# Antibody Fv variants against a PepSY domain-containing protein

Target, a PepSY domain-containing protein from Pseudomonadota: MIDEQTALAIARAEAQALGWAFGEPVEAVLRRRRSWFGKLEDRGQWKIRTNAMALGTCAWFVIDASDGRILEKGYVPR

Starting Fv, with heavy (H:) and light (L:) chains each numbered sequentially: VH: EVQLVESGGGLVQPGGSLRLSCAASGFDFSFAAMNWVRQAPGKGLEWVGQIESEYYNYTTHYAESVKGRFTISRDDSKNSLYLQMNSLKTEDTAVYYCARMSMYNDYRWYWGQGTTVTVSS VL: DIVMTQTPLSLSVTPGQPASISCKSSQSLVDEDGETYLNWVLQKPGQSPQRLIYEASNRDSGVPDRFSGSGSGTDFTLKISRVEAEDVGVYYCMQIYQGYTFGQGTKLEIK

Predicted starting complex, target first:
Amino acid sequence: MIDEQTALAIARAEAQALGWAFGEPVEAVLRRRRSWFGKLEDRGQWKIRTNAMALGTCAWFVIDASDGRILEKGYVPR
Amino acid sequence: EVQLVESGGGLVQPGGSLRLSCAASGFDFSFAAMNWVRQAPGKGLEWVGQIESEYYNYTTHYAESVKGRFTISRDDSKNSLYLQMNSLKTEDTAVYYCARMSMYNDYRWYWGQGTTVTVSS
Amino acid sequence: DIVMTQTPLSLSVTPGQPASISCKSSQSLVDEDGETYLNWVLQKPGQSPQRLIYEASNRDSGVPDRFSGSGSGTDFTLKISRVEAEDVGVYYCMQIYQGYTFGQGTKLEIK
């Protein structure tokens, strides 16, 4: 299971590759996935948002905590 | 911006078949779980089914009312979602919406404008 | 399947007056970590649905503070402190705990 620092590094590298601003502060929260049958799985997901304390430009990511794959991402340019 | 555009609706007789399409843009379609929801005339919303992303092995789920008759598929290279409807019944008459679910936004749904399917003799 | 029951199914409200909509689920929507999987969705006339409230009580971005959600377990309430003309439409509760199920909808009209 990857930790917060590793998840942030993955998100930062992806933002750099895409030319997305990666502003502080950065919020990272670990959430567990629910199966279709309502069971919480041990597999977690890092939910990451840049520029978390302000309105404006941000990047956001959902990263699999077990293997570091990016499951969802997006960018709000203003 | 997220855009979902449904197409393929029309008039069909009971027992017939119809294929709906949904063209997606403004997000990474390949990572998204995608849903179909319908709304019969004057009625409420009814979830029809979901197809998960490749990460979840394209697993599909269906409402009991359509299981065995409807098939959801996707083509990630074309950013497209499909609904194959077979053995249509008059109660399948509805506006059909394509919907994306966002894990980041606490499972918020983004909806298309809908396409109308009418099943009548 | 989780059954969602809304009351009332129709509501006619004088502008400026409060409105309250109840939603009951056939089983608890709370997981082992205490998260609640109940959303409120509004479909305005001629529009696609839009989310108002997530996790029973959190307002979505851009939703006016006259909307509030509350409730726990199986019993949930959406309140509008002062109804405005733009609030007309059909309100649905929606569970995402196990599969996805909508309530029957509550049509809100201005009178």

All structures and effects on binding described here were computed predictions, not measurements.

1. H:Y104L changed a CDR-H3 tyrosine that lay against target Lys47, Arg49, Trp60 and Val62 and made backbone hydrogen bonds to Lys47 and Glu72. Binding was predicted to stay about the same, so the starting design remained the running best. Leucine lost those bonds but touched target Trp60, Val62 and Glu72, suggesting that nonpolar packing could serve here without an aromatic ring.

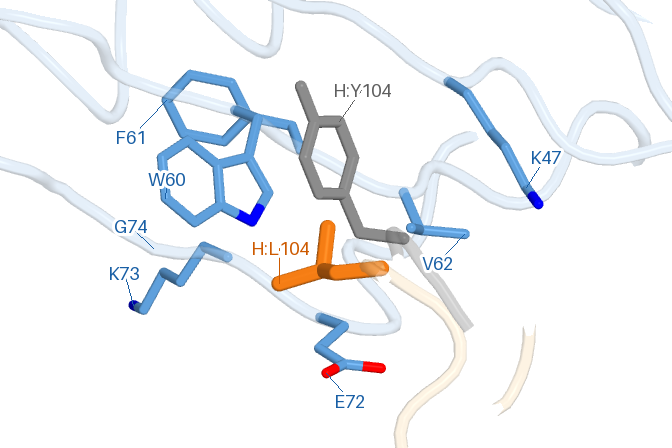
H:Y104L near target Lys47, Trp60, Val62 and Glu72, with the old side chain gray, the new one orange and target residues blue. The close-ups each come from a single predicted structure, whose polar contacts are dashed; the discussion ignores those that don't recur across predictions.

2. H:Y56W replaced a CDR-H2 tyrosine that rested on target Arg33 and hydrogen-bonded to it and to Gln45. Expected affinity hardly moved, and the change was set aside. Tryptophan kept only the packing against Arg33, so the hydrogen bonds may have been worth little, or the larger ring compensated.

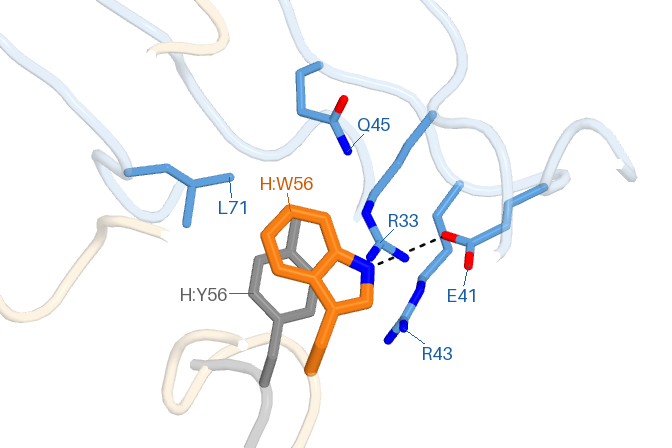
H:Y56W with target Arg33, Glu41 and Gln45.

3. H:Y55V altered the neighboring tyrosine, which hydrogen-bonded to target Arg43 and Asp64 and also touched Arg69 and Leu71. The variant was predicted to bind much like the running best and was not kept. Valine retained only the Arg69 and Leu71 contacts, implying that the polar bonds were dispensable.

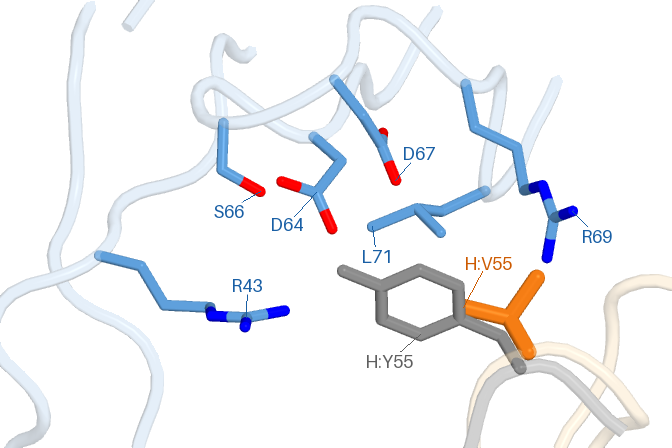
H:Y55V with target Arg43, Asp64, Arg69 and Leu71.

4. L:Y37M exchanged a CDR-L1 tyrosine lying against target Arg34. No appreciable shift in affinity was expected, and the running best stood. Methionine met the same arginine, its flexible chain apparently an adequate substitute for the ring.

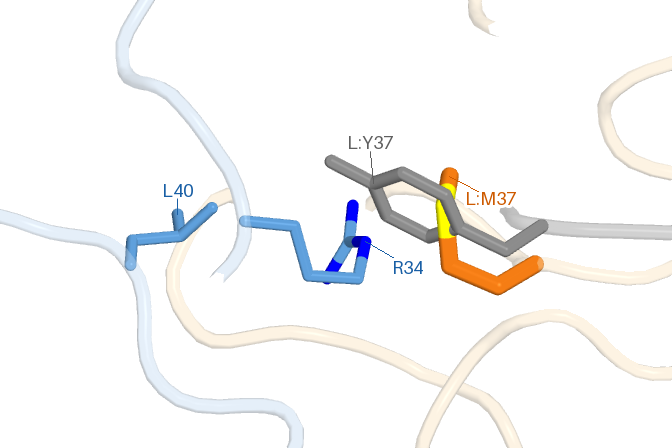
L:Y37M beside target Arg34 and Leu40.

5. L:Y97F removed the hydroxyl from a CDR-L3 tyrosine that touched target Arg34 and bonded to it through the backbone. Predicted binding was essentially unchanged, so tyrosine stayed. Phenylalanine preserved both interactions, neither of which seemed to need the hydroxyl.

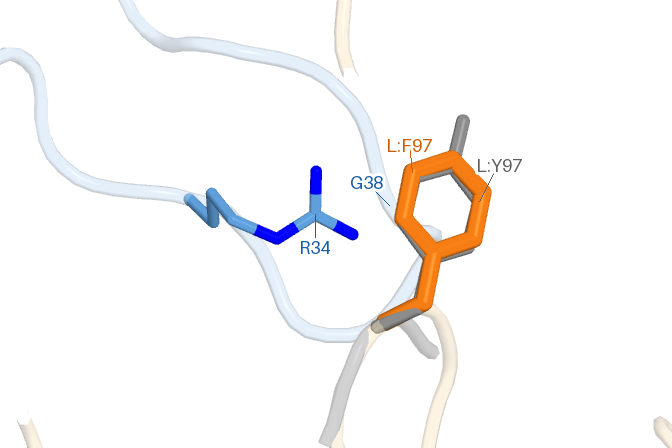
L:Y97F beside target Arg34 and Gly38.

6. H:R100H replaced a CDR-H3 arginine that formed a salt bridge with target Glu72. The change was expected to leave affinity about level and was not adopted. Histidine only grazed Glu72, while L:Tyr97 gained a hydrogen bond to target Arg34 and L:Gln98 reached target Gly38. Either these offset the loss or the bridge contributed little.

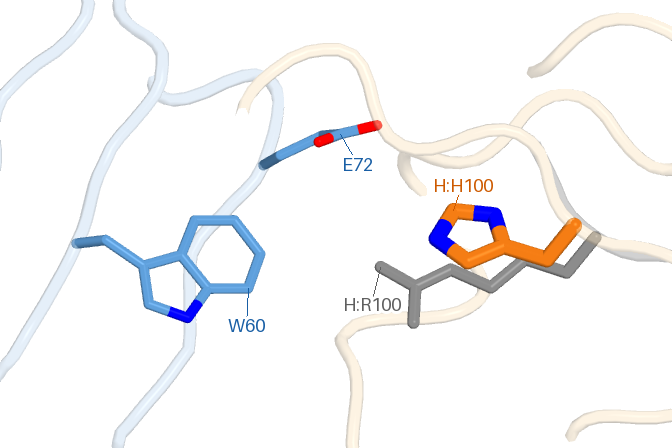
H:R100H with target Trp60 and Glu72.

7. H:F31L changed a CDR-H1 phenylalanine that sat on target Leu71 and Glu72. It was predicted to boost binding greatly, and this variant became the running best. Leucine kept both contacts and added target Lys73, with which H:Asp28 now made a salt bridge and packing contact. H:Glu52 lost its salt bridge to target Arg33. The smaller side chain probably let the loop settle more closely against this target strand.

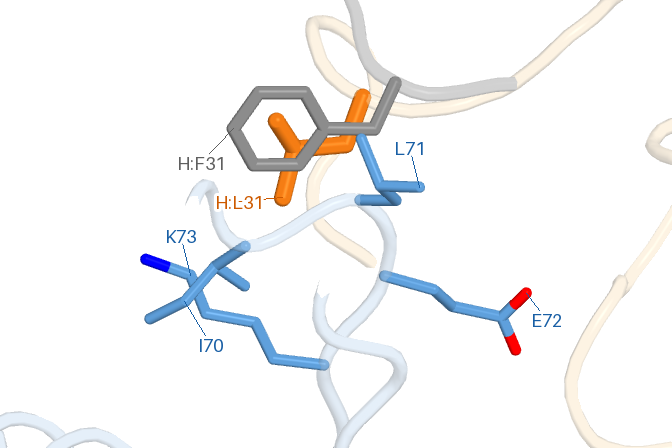
H:F31L with target Leu71, Glu72 and Lys73.

8. L:Y97F was tried again, now alongside H:Leu31, where the tyrosine made only its backbone hydrogen bond to target Arg34. Expected affinity held steady, and the change was not carried forward. The bond persisted, as a main-chain interaction usually would after so conservative a substitution.

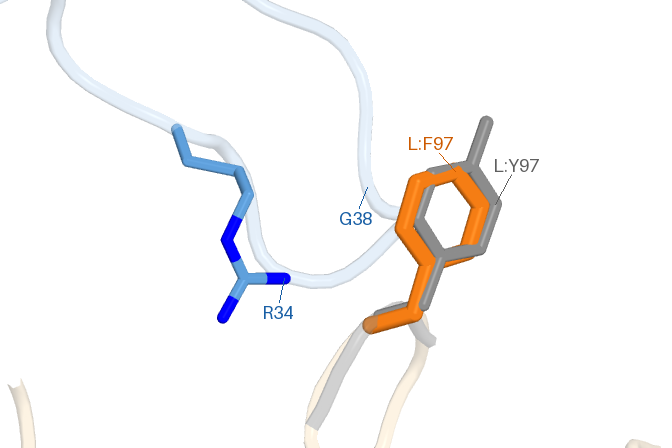
L:Y97F with target Arg34 and Gly38.

9. L:E32F replaced a CDR-L1 glutamate that just brushed target Leu40. This was predicted to diminish binding sharply, and glutamate was retained. The complex could not be modelled reliably, leaving no new contacts to interpret. Losing a negative charge near target Arg32 and Lys39 was a possible cause, but a speculative one.

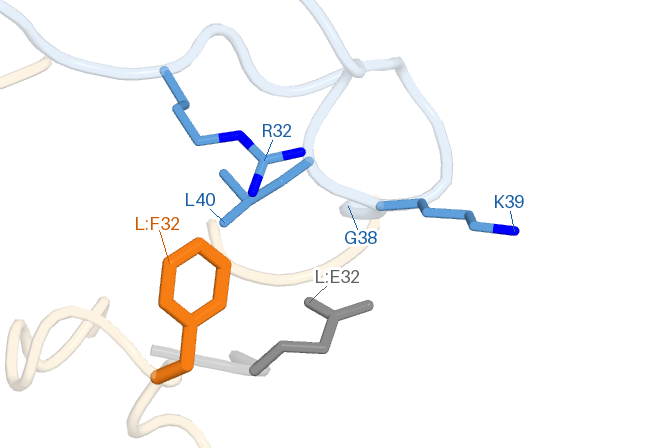
L:E32F with target Arg32, Lys39 and Leu40.

10. L:Y37L put leucine in place of the tyrosine resting on target Arg34. Predicted binding was comparable to that of the running best, which stayed in place. Leucine still touched Arg34, while polar contacts were gained and lost elsewhere. As with methionine, a sizable hydrophobic side chain appeared sufficient.

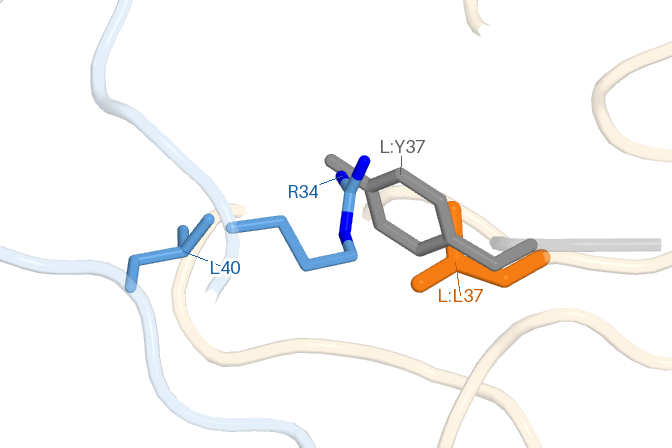
L:Y37L beside target Arg34 and Leu40.

11. H:L31I swapped the leucine touching target Leu71, Glu72 and Lys73 for its isomer. The swap was expected to reduce affinity substantially, so leucine remained. Isoleucine held Leu71 and Glu72, but neither it nor H:Asp28 packed against Lys73. Branching next to the backbone may have hindered that fit, which phenylalanine had also failed to achieve.

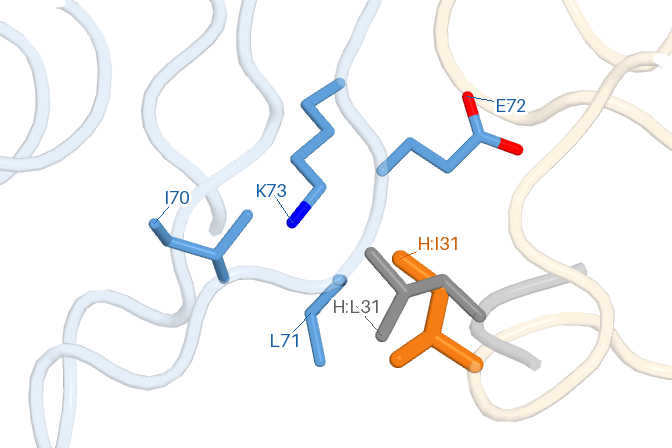
H:L31I with target Leu71, Glu72 and Lys73.

12. H:Y104H returned to the tyrosine that covered target Lys47, Arg49, Trp60 and Val62, with backbone bonds to Lys47 and Glu72. Predicted to diminish binding, the change was dropped. Histidine packed only against Trp60 and hydrogen-bonded to Glu72, and H:Asp28 lost its hold on target Lys73. Since leucine had been tolerated, albeit in the starting design, histidine was perhaps too polar for this patch.

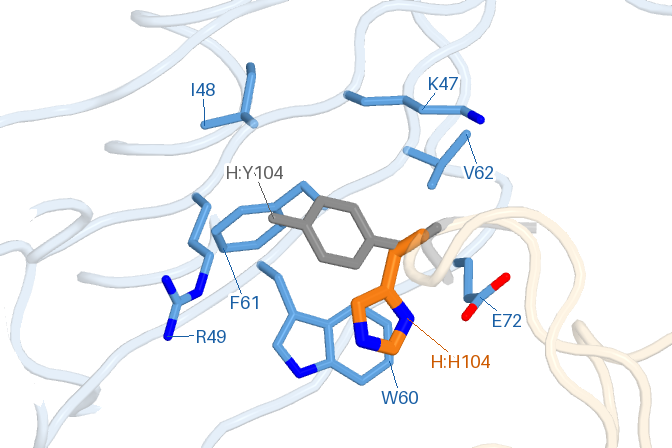
H:Y104H with target Lys47, Arg49, Trp60, Val62 and Glu72.

13. L:Q98S shortened a CDR-L3 glutamine that leaned on target Phe37. It was expected to reduce affinity, and the running best was unchanged. Serine made only glancing contact with target Trp36, Phe37 and Gly38, probably because it lacked the length to pack against this loop.

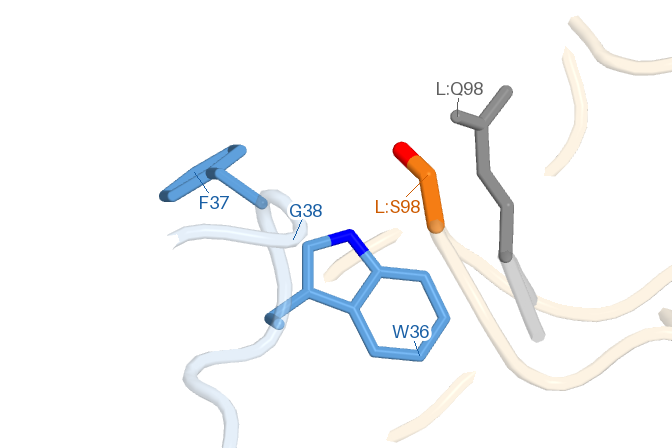
L:Q98S with target Trp36, Phe37 and Gly38.

14. L:D31M replaced a CDR-L1 aspartate that formed a salt bridge with target Arg34 and touched Leu40. The change was predicted to boost binding and joined H:F31L in the running best. Methionine lay along target Arg34, Gly38, Lys39 and Leu40. H:Glu52 regained its bridge to target Arg33, and H:Tyr107 bonded to the Arg34 backbone. Broader packing and these additions apparently outweighed losing the aspartate's salt bridge and the one between L:Asp33 and target Arg32.

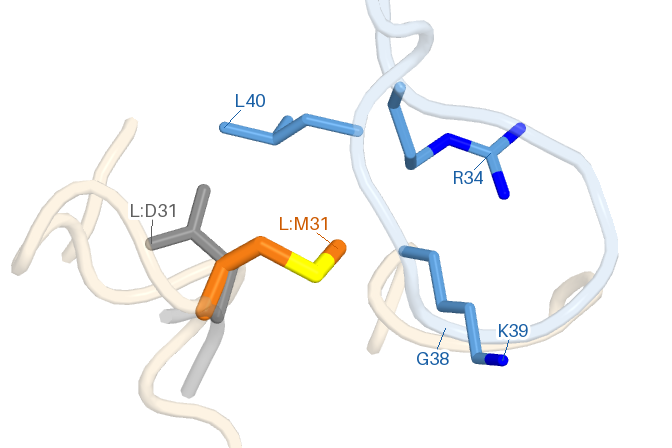
L:D31M with target Arg34, Gly38, Lys39 and Leu40.

15. H:M103F changed a CDR-H3 methionine that contacted target Arg33 and Leu71 and made a backbone hydrogen bond to Glu72. It was expected to enhance affinity and was carried into the running best. Phenylalanine left Leu71 and nestled against target Arg31, Arg32, Arg33, Gln45, Lys47 and Val62, keeping the Glu72 bond and adding a backbone bond to Lys47. The broad ring likely suited the valine and the hydrocarbon stems of the long polar side chains.

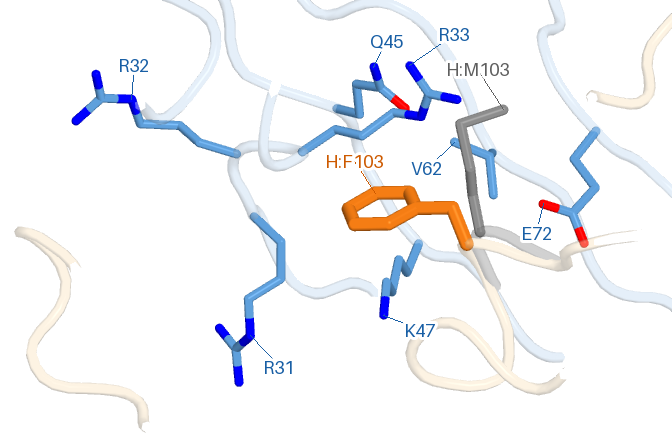
H:M103F with target Arg31, Arg32, Arg33, Gln45, Lys47 and Val62.

The best design overall carried H:F31L/H:M103F/L:D31M, which together were predicted to boost binding greatly over the start.

Final sequence: VH: EVQLVESGGGLVQPGGSLRLSCAASGFDFSLAAMNWVRQAPGKGLEWVGQIESEYYNYTTHYAESVKGRFTISRDDSKNSLYLQMNSLKTEDTAVYYCARMSFYNDYRWYWGQGTTVTVSS VL: DIVMTQTPLSLSVTPGQPASISCKSSQSLVMEDGETYLNWVLQKPGQSPQRLIYEASNRDSGVPDRFSGSGSGTDFTLKISRVEAEDVGVYYCMQIYQGYTFGQGTKLEIK

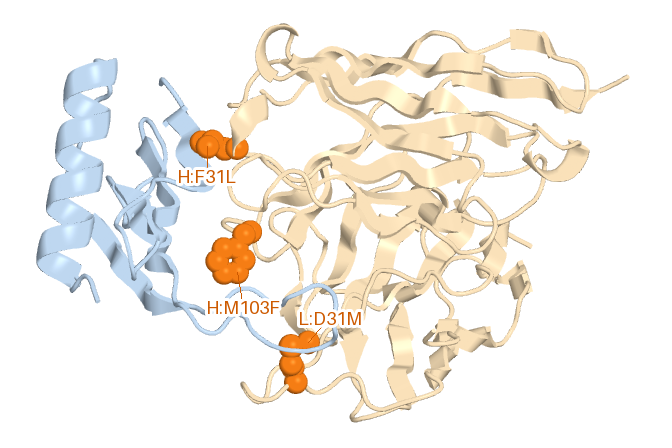
The final complex, with the target pale blue, the binder pale orange and the side chains changed by H:F31L/H:M103F/L:D31M as orange spheres.

For this target, the predictions favored well-fitted hydrophobic side chains, even on a highly charged surface. The target strand from Leu71 to Lys73 was best served by leucine at H:31, with H:Asp28 pairing with Lys73. The surface around target Lys47, Trp60 and Val62 favored phenylalanine at H:103 and tyrosine at H:104, where leucine was also tolerated. The target loop from Arg32 to Leu40 favored methionine at L:31 and the reach of glutamine at L:98. H:Trp47, H:Gln50, H:His61, L:Gly99 and L:Tyr100 surrounded target Trp36, although their importance went untested.

The changes to avoid, by the same predictions, were isoleucine or a return to phenylalanine at H:31, histidine at H:104, serine at L:98 and phenylalanine in place of L:Glu32. Positions H:55, H:56, H:100, L:37 and L:97 accepted the substitutions tried, with little predicted gain or loss.